# Antibody mutations against a PTS EIIB domain

A phenylalanine near the C-terminus was the most distinctive residue of this site, offering an aromatic ring at the end of a helix. The target was a PTS EIIB type-2 domain-containing protein from Bacillota, possibly a single domain of it, and the binder was an antibody Fv.

Target sequence: MKIACVCAMGLGSSLILRMTVETALKQLHMKDVEVEVVDTSTARGSQADIIVSSHSFCEQLSDMGVAMIEVVNYTDANYIKEQLQKILFAQ

Starting Fv: VH: QVQLQQSGAEVKKPGESLKISCKGSGYSFTSYFIGWVRQMPGKGLEWMGIISPDVGLTRYSPSFQGQVTISADKSISTAYMQWSSLKASDTAMYYCARILLIGSGGSGLQVDWIFDIWGQGTMVTVSS VL: DIQMTQSPSTLSASVGDRVTITCRASQSIDISVAWYQQKPGKAPKLLIYQASTLQSGVPSRFSGSESGTEFTLTISSLQPDDFATYYCQQTTNFPLTFGQGTKLEIK

A model of the two together, with the target as the first chain:
């Protein structure tokens, strides 16, 4: 399983979002999940199974047919944990 | 010590309701999912469904959808299975189990749902 | 749905024997197989997951392998404690499904 955190330029917000995703995965005790930070062009080639990003980037990437977690608060690990569970149970 | 303690054996008549319980201890209950497995007398194991106690999400096996209700009360670290009207064919052993979740290298959103810790079982007998 | 076809249904063996139990998936599931041991009147116990990974506390005489859609559980030198019923499970696609079981009996 691969999760892509898609951010605009700069490492600050992208690092925070990656840390928040990794916190949610740790709280679920999920193993062997790859988390990466990419821009939109790299995301299209990343073979990610889940994209975590803002509304605008999720909308830009909506044609990929990949599960999306749209975030407003980049530090909200509980929200990401909840959305991961919804995706897993919908399979 | 990680444990799932199930409620005691039940003897019921057809048409009666029943709620059985599965209490987790020795671990963070809301950090794991709970699965339910039926074993009819002298038969194999059948997956019935799963629940996330954290958010209340459920997934049922098609064979059991609409036949049982799976629920949880995270404030007391307990999952439940419930029948509104028992049938004689519901006579079985019912196990709860904790789910070990592993992200696999497989296709799509694929993960492994593994039953790593099992309750002792609740025998349910339904007869006239 | 993915069917798990387990064979044999019953296996008679002696202490010290090498035994092999086979489980076949009806379609590709990569390594997403678990093996459980169940003794009469007891809950199942996880032995192996992801086809070949031993659960903590399981004796090293147990091993698992895969080839395509065929999965095997091997006990290298059978002990008295190993006489039980064994189940495989595919762990990745809903509905989750078990094999029918293999009863391992004393010869």
């Amino acid at each position: 399983m691969k999760i892509a955190c898609v951010c605009a330029m700069g490492l600050g917000s992208s690092l925070i979002l990656r840390m928040t995703v990794e916190t949610a995965l740790k709280q679920l005790h999920m193993k062997d999940v790859e988390v990466e930070v990419v821009d939109t062009s790299t995301a299209r080639g990343s073979q990610a199974d889940i994209i975590v990003s803002s509304h605008s980037f999720c909308e830009q990437l909506s044609d990929m047919g990949v599960a999306m977690i749209e975030v407003v608060n980049y530090t909200d690990a509980n929200y990401i944990k909840e959305q991961l569970q919804k995706i897993l149970f919908a399979q | 010590q990680v444990q799932l303690q199930q409620s005691g054996a039940e003897v019921k008549k057809p048409g009666e309701s029943l709620k059985i319980s599965c209490k987790g201890s020795g671990y963070s209950f809301t950090s794991y999912f709970i699965g339910w497995v039926r074993q009819m007398p002298g038969k194999g194991l059948e997956w019935m469904g799963i629940i996330s106690p954290d958010v209340g999400l459920t997934r049922y096996s098609p064979s059991f959808q609409g036949q049982v209700t799976i629920s949880a009360d995270k404030s007391i670290s307990t999952a439940y299975m419930q029948w509104s009207s028992l049938k004689a064919s519901d006579t079985a052993m019912y196990y709860c189990a904790r789910i070990l979740l592993i992200g696999s290298g497989g296709s799509g959103l694929q993960v492994d749902w593994i039953f790593d810790i099992w309750g002792q079982g609740t025998m349910v007998t339904v007869s006239s | 749905d993915i069917q798990m076809t387990q064979s044999p249904s019953t296996l008679s063996a002696s202490v010290g024997d090498r035994v092999t139990i086979t489980c076949r998936a009806s379609q590709s599931i990569d390594i997403s197989v678990a093996w459980y041991q169940q003794k009469p009147g007891k809950a199942p116990k996880l032995l192996i997951y992801q086809a070949s990974t031993l659960q903590s506390g399981v004796p090293s005489r147990f091993s698992g392998s895969e080839s395509g859609t065929e999965f095997t559980l091997t006990i290298s030198s059978l002990q008295p404690d190993d006489f039980a019923t064994y189940y495989c499970q595919q762990t990745t696609n809903f509905p989750l499904t078990f094999g029918q079981g293999t009863k391992l009996e004393i010869k």

Nothing was measured at the bench, so every structure and outcome here was a computational prediction. Numbering ran sequentially along each chain. Each round mutated the best design so far, called the template, and was compared with it.

In the starting model, target F89 lay against heavy-chain F33, I50, S52, L57 and W113. CDR-H2 followed the same target helix back through Q85 to K81. The long CDR-H3 reached the target's H29–D32 loop, its N-terminal M1 and a patch around D49 and I50, while light-chain F94 rested against target Q91.

## The helix face and the neighboring loop

In round 1, heavy-chain F33T in CDR-H1 was predicted to bind better. The phenylalanine had spanned target L28, Q85 and F89, whereas threonine reached only F89. Meanwhile, heavy-chain L101 gained a backbone hydrogen bond with target K31. Removing the ring may have let CDR-H3 settle against the target loop, outweighing the lost side-chain contact. This design became the template.

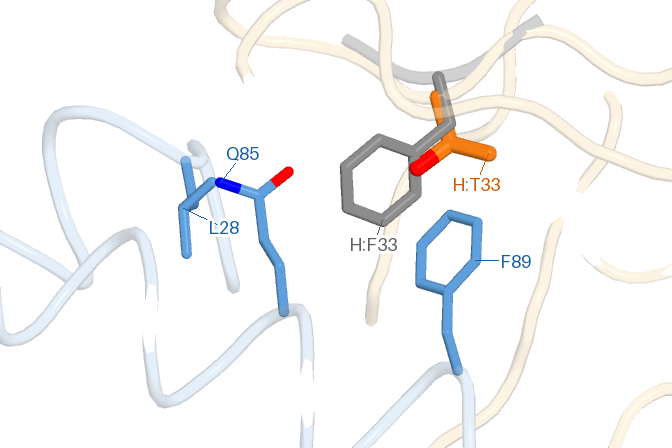
Heavy-chain F33T, with the old side chain in gray, the new one in orange and target L28, Q85 and F89 in blue. Throughout, dashed lines are the polar contacts of just the one model drawn; the description keeps to bonds found in a majority of the models.

Round 2 combined heavy-chain S31A, T33N and I102W, and computed binding went down. Alanine lacked the hydroxyl through which S31 had hydrogen-bonded to the backbone of target Q27. Asparagine still met target F89, and tryptophan lay against target K31 and D32 as isoleucine had. The backbone bond to target M1 shifted from heavy-chain S104 to G103, and heavy-chain V111 lost touch with M1. Either the missing hydroxyl or the rearranged loop could have been responsible. The template was kept.

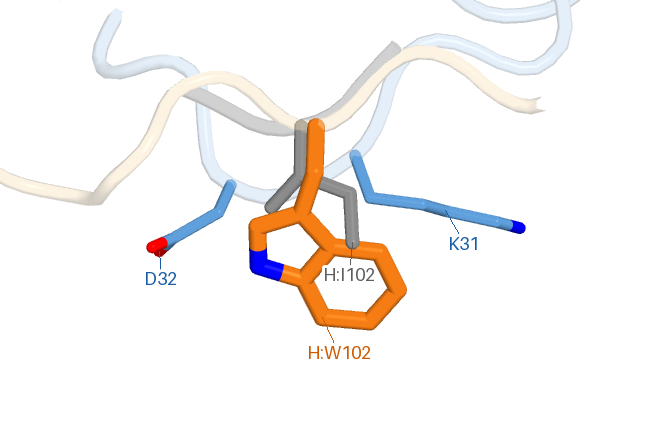
Heavy-chain I102W beside target K31 and D32.

Heavy-chain T33V, S52A and G103A, tested in round 3, were computed to be strongly unfavorable. The variant could not be placed reliably on the target, so only the old contacts offered clues. S52 had hydrogen-bonded to target Q85, which an alanine side chain cannot do, and G103 had paired with the backbone of target K31, where even a methyl group might intrude. Valine also removed the hydroxyl at position 33. All three were discarded, with no single cause established.

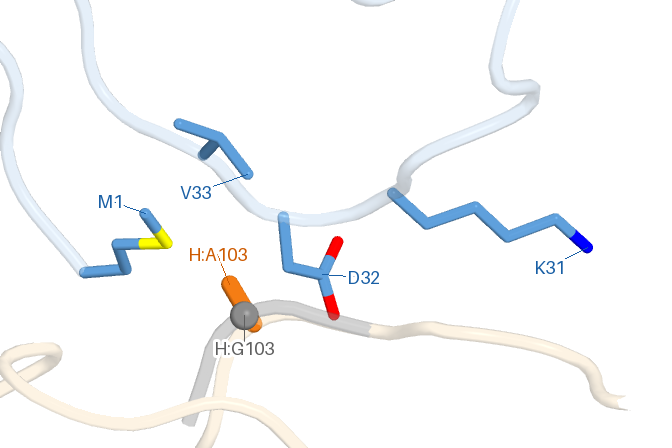
Heavy-chain G103A laid onto the template's pose, with target M1, K31, D32 and V33.

Round 4 introduced heavy-chain S52T, T58S and L100P, which were expected to reduce affinity sharply. Again, no trustworthy binding pose emerged. In the template, S52 sat against target Q85 and F89, T58 only grazed F89, and L100 rested against target H29 and K31. Threonine's extra methyl might have crowded the helix, or proline might have distorted CDR-H3 by restricting its backbone. The set was dropped.

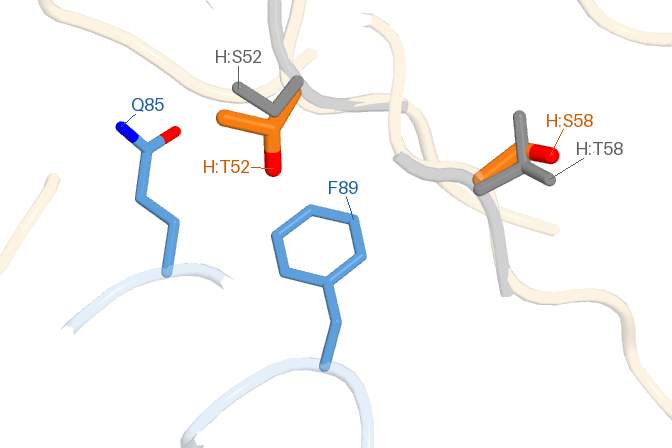
Heavy-chain S52T and T58S laid onto the template's pose, with target Q85 and F89.

## The rim of the site and its surroundings

With heavy-chain Q110R in round 5, computed binding went up. The glutamine in CDR-H3 had only brushed target M1, and arginine made similarly light contact with M1 and Q91. The neighboring heavy-chain L109, however, gained a backbone hydrogen bond to target D49. A positive charge may have suited the surroundings of that aspartate and the target's C-terminus, although no salt bridge appeared. R110 was carried forward.

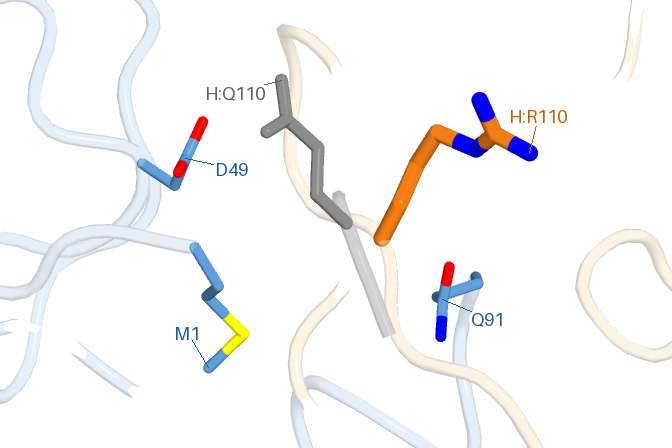
Heavy-chain Q110R near target M1, D49 and Q91.

Round 6 brought together heavy-chain D116E and light-chain I31N and N93Y, a combination predicted to be helpful. None of these positions, in CDR-H3, CDR-L1 and CDR-L3 respectively, contacted the target consistently before or after mutation. Heavy-chain G108 even lost a backbone hydrogen bond to target D49. The contacts therefore did not explain the gain, and no one mutation could be credited. All three entered the template.

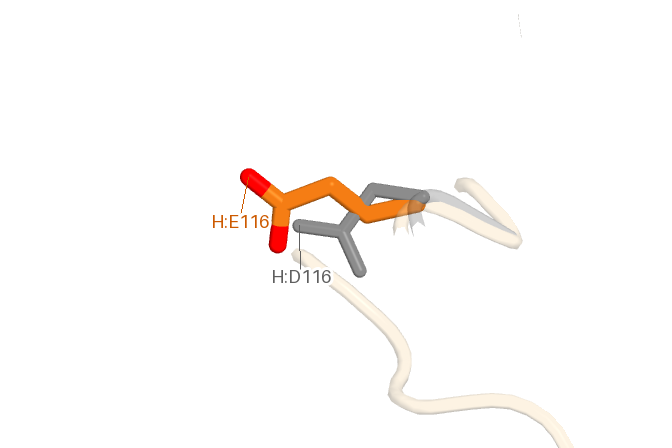
Heavy-chain D116E, with no target residue close enough to be drawn.

In round 7, heavy-chain R59K in CDR-H2 was predicted to be harmless, but brought no gain. Arginine had hydrogen-bonded to the backbone of target F89 and Q91, while lysine kept only the link to Q91. Both side chains are long, positively charged donors, which probably suited the backbone oxygens at the end of the helix. The template retained arginine.

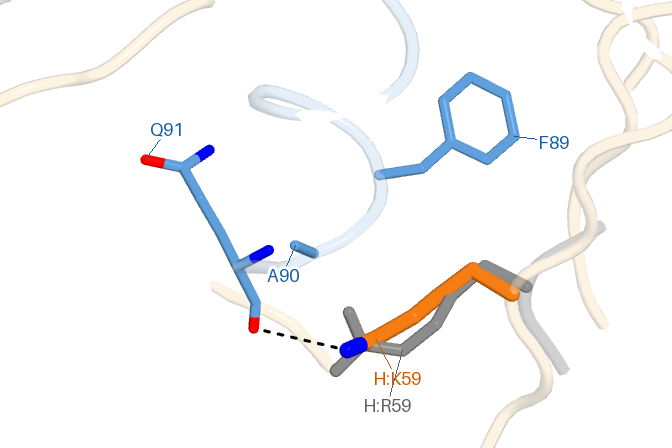
Heavy-chain R59K beside target F89, A90 and Q91.

Heavy-chain L109H left computed binding essentially unchanged in round 8. Leucine had nestled among target M1, D49, I50 and I87. Histidine instead lay against D49 and hydrogen-bonded to it, while heavy-chain V111 lost its contact with M1. The new polar interaction apparently offset the lost hydrophobic contact, as might happen where a nonpolar patch borders an acidic residue. Leucine stayed.

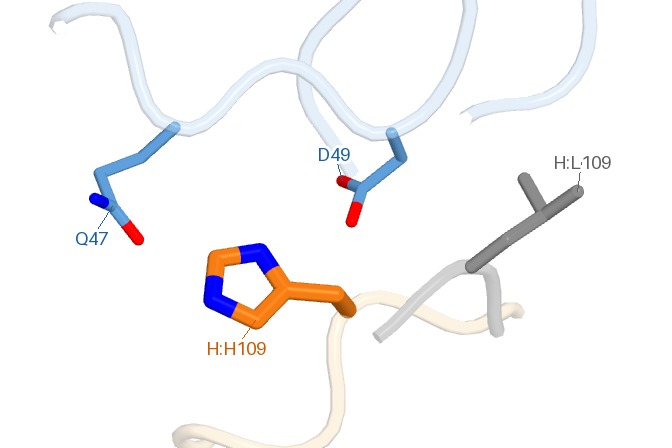
Heavy-chain L109H near target Q47 and D49, with the old binder laid onto the new pose.

## CDR-H3 along the target loop and its flanking contacts

Round 9 tested heavy-chain I102F, which was predicted to bind about as well as the template. Isoleucine had touched target K31 and D32, whereas phenylalanine touched only K31, and heavy-chain L100 picked up contact with target H29. These charged loop residues probably offered no real pocket to reward a larger hydrophobic group. The mutation was not adopted.

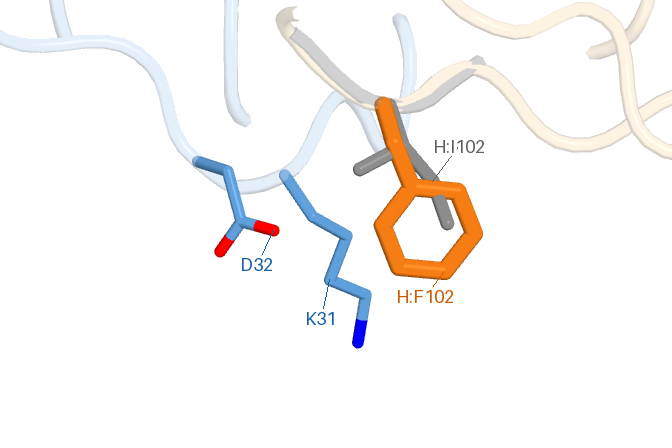
Heavy-chain I102F beside target K31 and D32.

In round 10, heavy-chain L100E was computed to be neutral. Glutamate preserved leucine's contact with target K31 and added a salt bridge to it. Ion pairs at a protein surface often yield little, because both partners must give up favorable interactions with water, and that may have applied here. The template kept leucine.

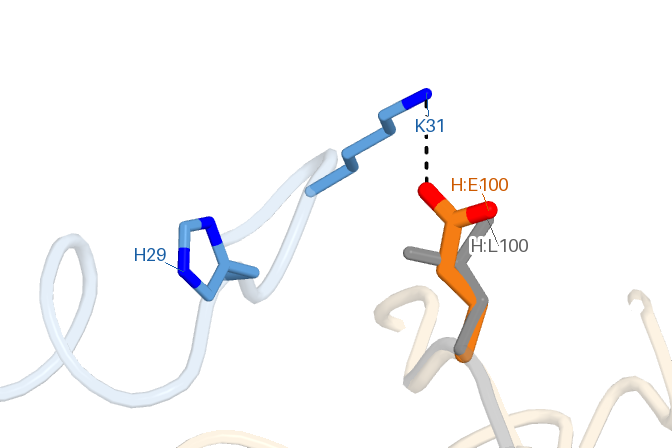
Heavy-chain L100E with target H29 and K31.

For heavy-chain T33D, D54N and L100Y in round 11, computed binding went down steeply. Asparagine at position 54 kept the hydrogen bond to target Q85 but lost the salt bridge with target K81. Aspartate at 33 pressed a charge against the ring of target F89, which threonine had only skimmed in this template. Tyrosine added target H29 to leucine's contact with K31. Heavy-chain L101 also lost its backbone bond with K31, and heavy-chain L57 and V111 lost contact with target Q85 and M1, respectively. Both charge changes were plausible liabilities, but neither was isolated. The variant was rejected.

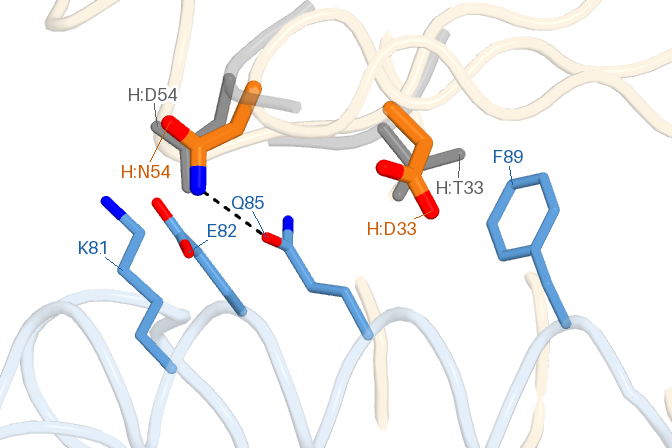
Heavy-chain D54N and T33D with target K81, E82, Q85 and F89.

Round 12 joined heavy-chain Y32S, G103K and S104Q, and the result was predicted to bind much worse. Serine barely reached target H29, against which tyrosine had rested. Lysine kept the backbone bond from position 103 to target K31 but pushed its side chain against target M1 and D32. Glutamine lost the backbone bond that S104 had made with M1. Heavy-chain R98, L100 and L101 gained contacts with H29, while heavy-chain I102 and V111 lost theirs with K31 and M1, respectively, suggesting that CDR-H3 had shifted. None of the mutations was kept.

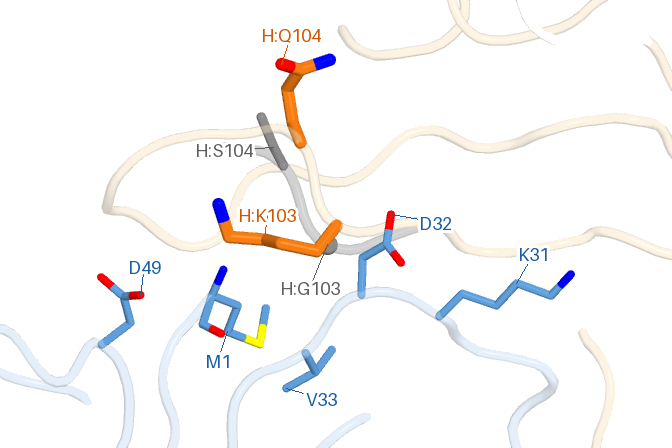
Heavy-chain G103K and S104Q with target M1, K31, D32, V33 and D49.

Heavy-chain I50L, S104T and V111A, in round 13, were expected to leave affinity about the same. Leucine maintained the contact with target F89, and threonine preserved the backbone bond to target M1. Alanine gave up valine's contacts with target M1 and L88, but its backbone hydrogen-bonded to target Q91, as did heavy-chain W113 and the backbone of light-chain T92. Heavy-chain Y32 also gained a hydrogen bond to target H29. Polar gains seemed to balance the lost hydrophobic contact, and the template stood.

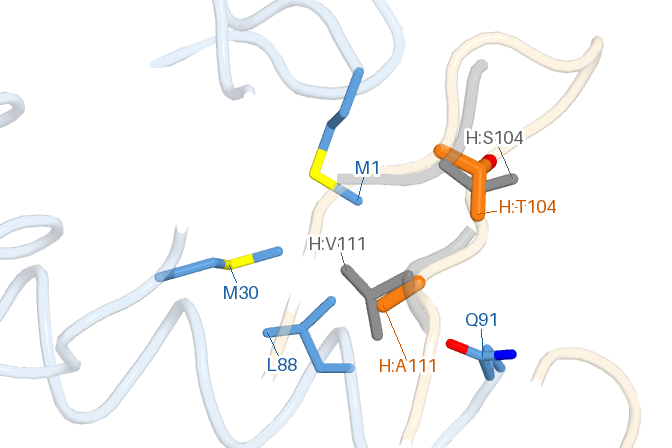
Heavy-chain V111A and S104T with target M1, M30, L88 and Q91.

In round 14, heavy-chain G103K alone was predicted to be very harmful. Lysine again lay against target M1 and D32, and this time the backbone bonds from heavy-chain positions 101 and 103 to target K31 both disappeared. Heavy-chain I102 lost contact with K31, and heavy-chain V55 with target Q85. Proximity to an aspartate did not make the lysine useful. Glycine's small size or backbone freedom was probably needed for the close approach, an inference consistent with rounds 3 and 12. Glycine was retained.

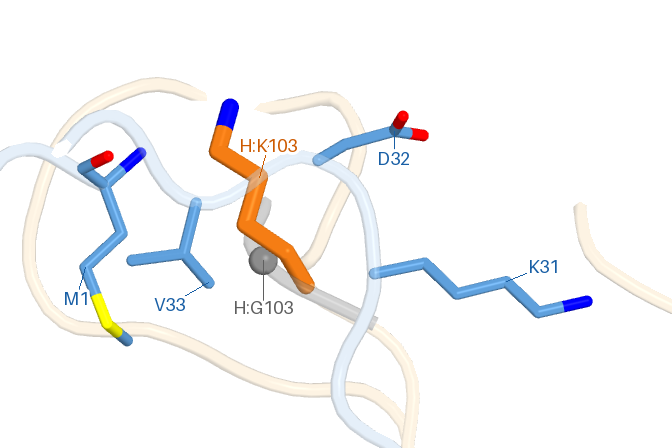
Heavy-chain G103K with target M1, K31, D32 and V33.

## CDR-H2 and the hydrophobic contacts of CDR-H3

Round 15 applied heavy-chain V55G, G108I and L109F, which were computed to be highly unfavorable. Glycine abandoned valine's contacts with target E82 and Q85, and the adjacent heavy-chain D54 lost its hydrogen bond to Q85. Isoleucine made no lasting contact where G108 had grazed target D49. Phenylalanine retained leucine's partners and added target Q91, and heavy-chain Y32 gained a hydrogen bond to target H29. A loosened CDR-H2 or a stiffened CDR-H3 might have explained the decline. The set was discarded.

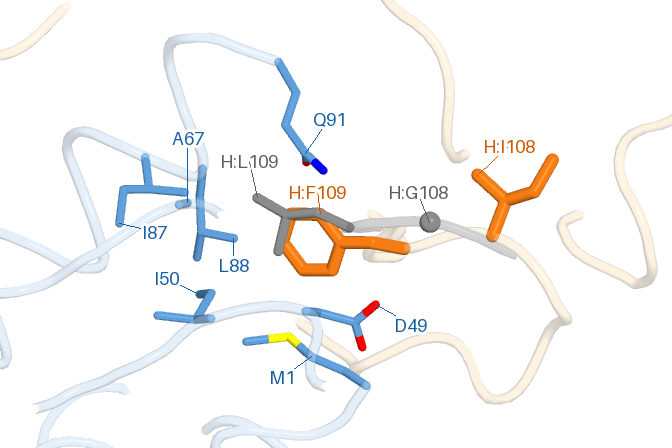
Heavy-chain L109F and G108I with target M1, D49, I50, A67, I87, L88 and Q91.

Heavy-chain L57E, L100W and L101Y were expected to reduce affinity greatly in round 16. Glutamate still touched target K86 and F89 but lost leucine's contact with Q85, as did heavy-chain V55, and heavy-chain D54 came close to the like-charged target E82. Tryptophan kept the contact with target K31 and added a hydrogen bond to the backbone of H29. Tyrosine reached target L28 as well as M30, but lost the backbone bond to K31. The added contacts apparently could not offset disruption at both helix and loop, and the template was unchanged.

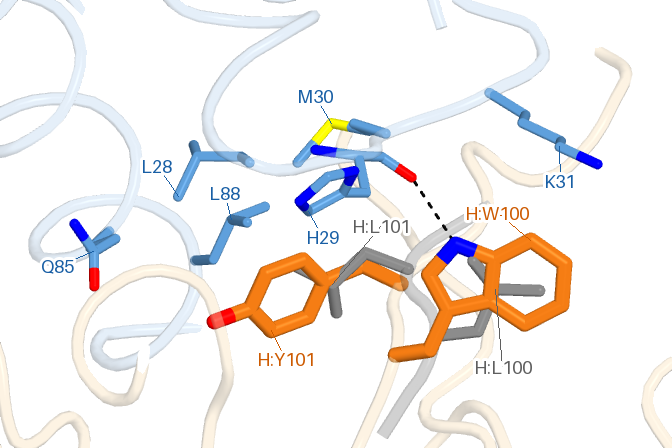
Heavy-chain L101Y and L100W with target L28, H29, M30, K31, Q85 and L88.

In round 17, heavy-chain T58V was predicted to be neither helpful nor harmful. Threonine and the similarly shaped valine each made only glancing contact with target F89, so the hydroxyl seemed to contribute little. Threonine remained.

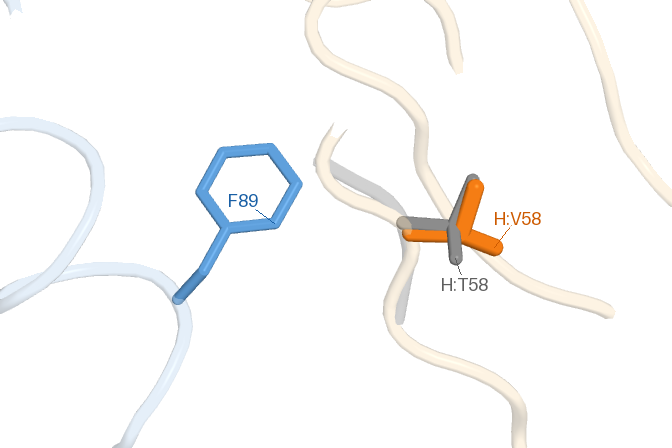
Heavy-chain T58V near target F89.

## The interface as a whole

The best design was the template from round 6, carrying heavy-chain F33T, Q110R and D116E with light-chain I31N and N93Y. It was predicted to bind far better than the starting Fv, with a confidently modelled interface.

Best design: VH: QVQLQQSGAEVKKPGESLKISCKGSGYSFTSYTIGWVRQMPGKGLEWMGIISPDVGLTRYSPSFQGQVTISADKSISTAYMQWSSLKASDTAMYYCARILLIGSGGSGLRVDWIFEIWGQGTMVTVSS VL: DIQMTQSPSTLSASVGDRVTITCRASQSIDNSVAWYQQKPGKAPKLLIYQASTLQSGVPSRFSGSESGTEFTLTISSLQPDDFATYYCQQTTYFPLTFGQGTKLEIK

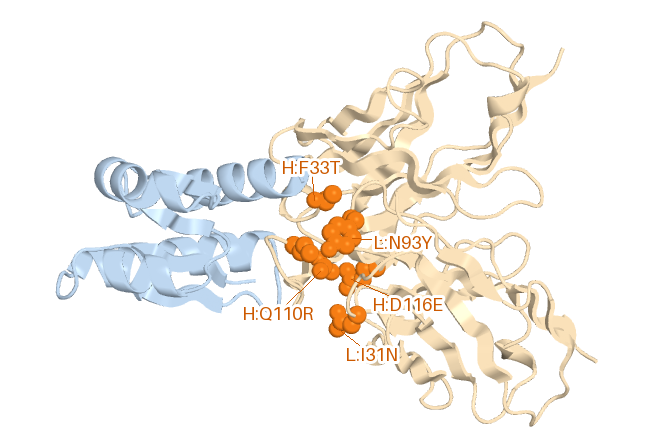
The final complex, with the target in pale blue, the binder in pale orange and side chains that differ from the start as orange spheres.

The predictions favored a largely hydrophobic cradle for target F89, formed by heavy-chain I50, L57 and W113, with threonine preferred to phenylalanine at heavy-chain 33. Along the helix, the favored design used a small hydroxyl at heavy-chain 52 for target Q85, an acid at 54 for target K81, a nonpolar side chain at 55 and a basic donor at 59 for the target's terminal backbone. Evidence for positions 52, 54, 55 and 57 came only from combined mutations.

At target K31 and M1, the predictions favored backbone pairing through heavy-chain L101, G103 and S104, with glycine at 103 the clearest requirement. Arginine was preferred to glutamine at heavy-chain 110, while positions 58, 100, 102 and 109 accepted alternatives without computed gain. Lysine at heavy-chain 103 was the plainest thing to avoid. More tentatively, the predictions argued against charge at heavy-chain 33 or 57, proline at 100, and added bulk that cost CDR-H3 its backbone bonds to the target.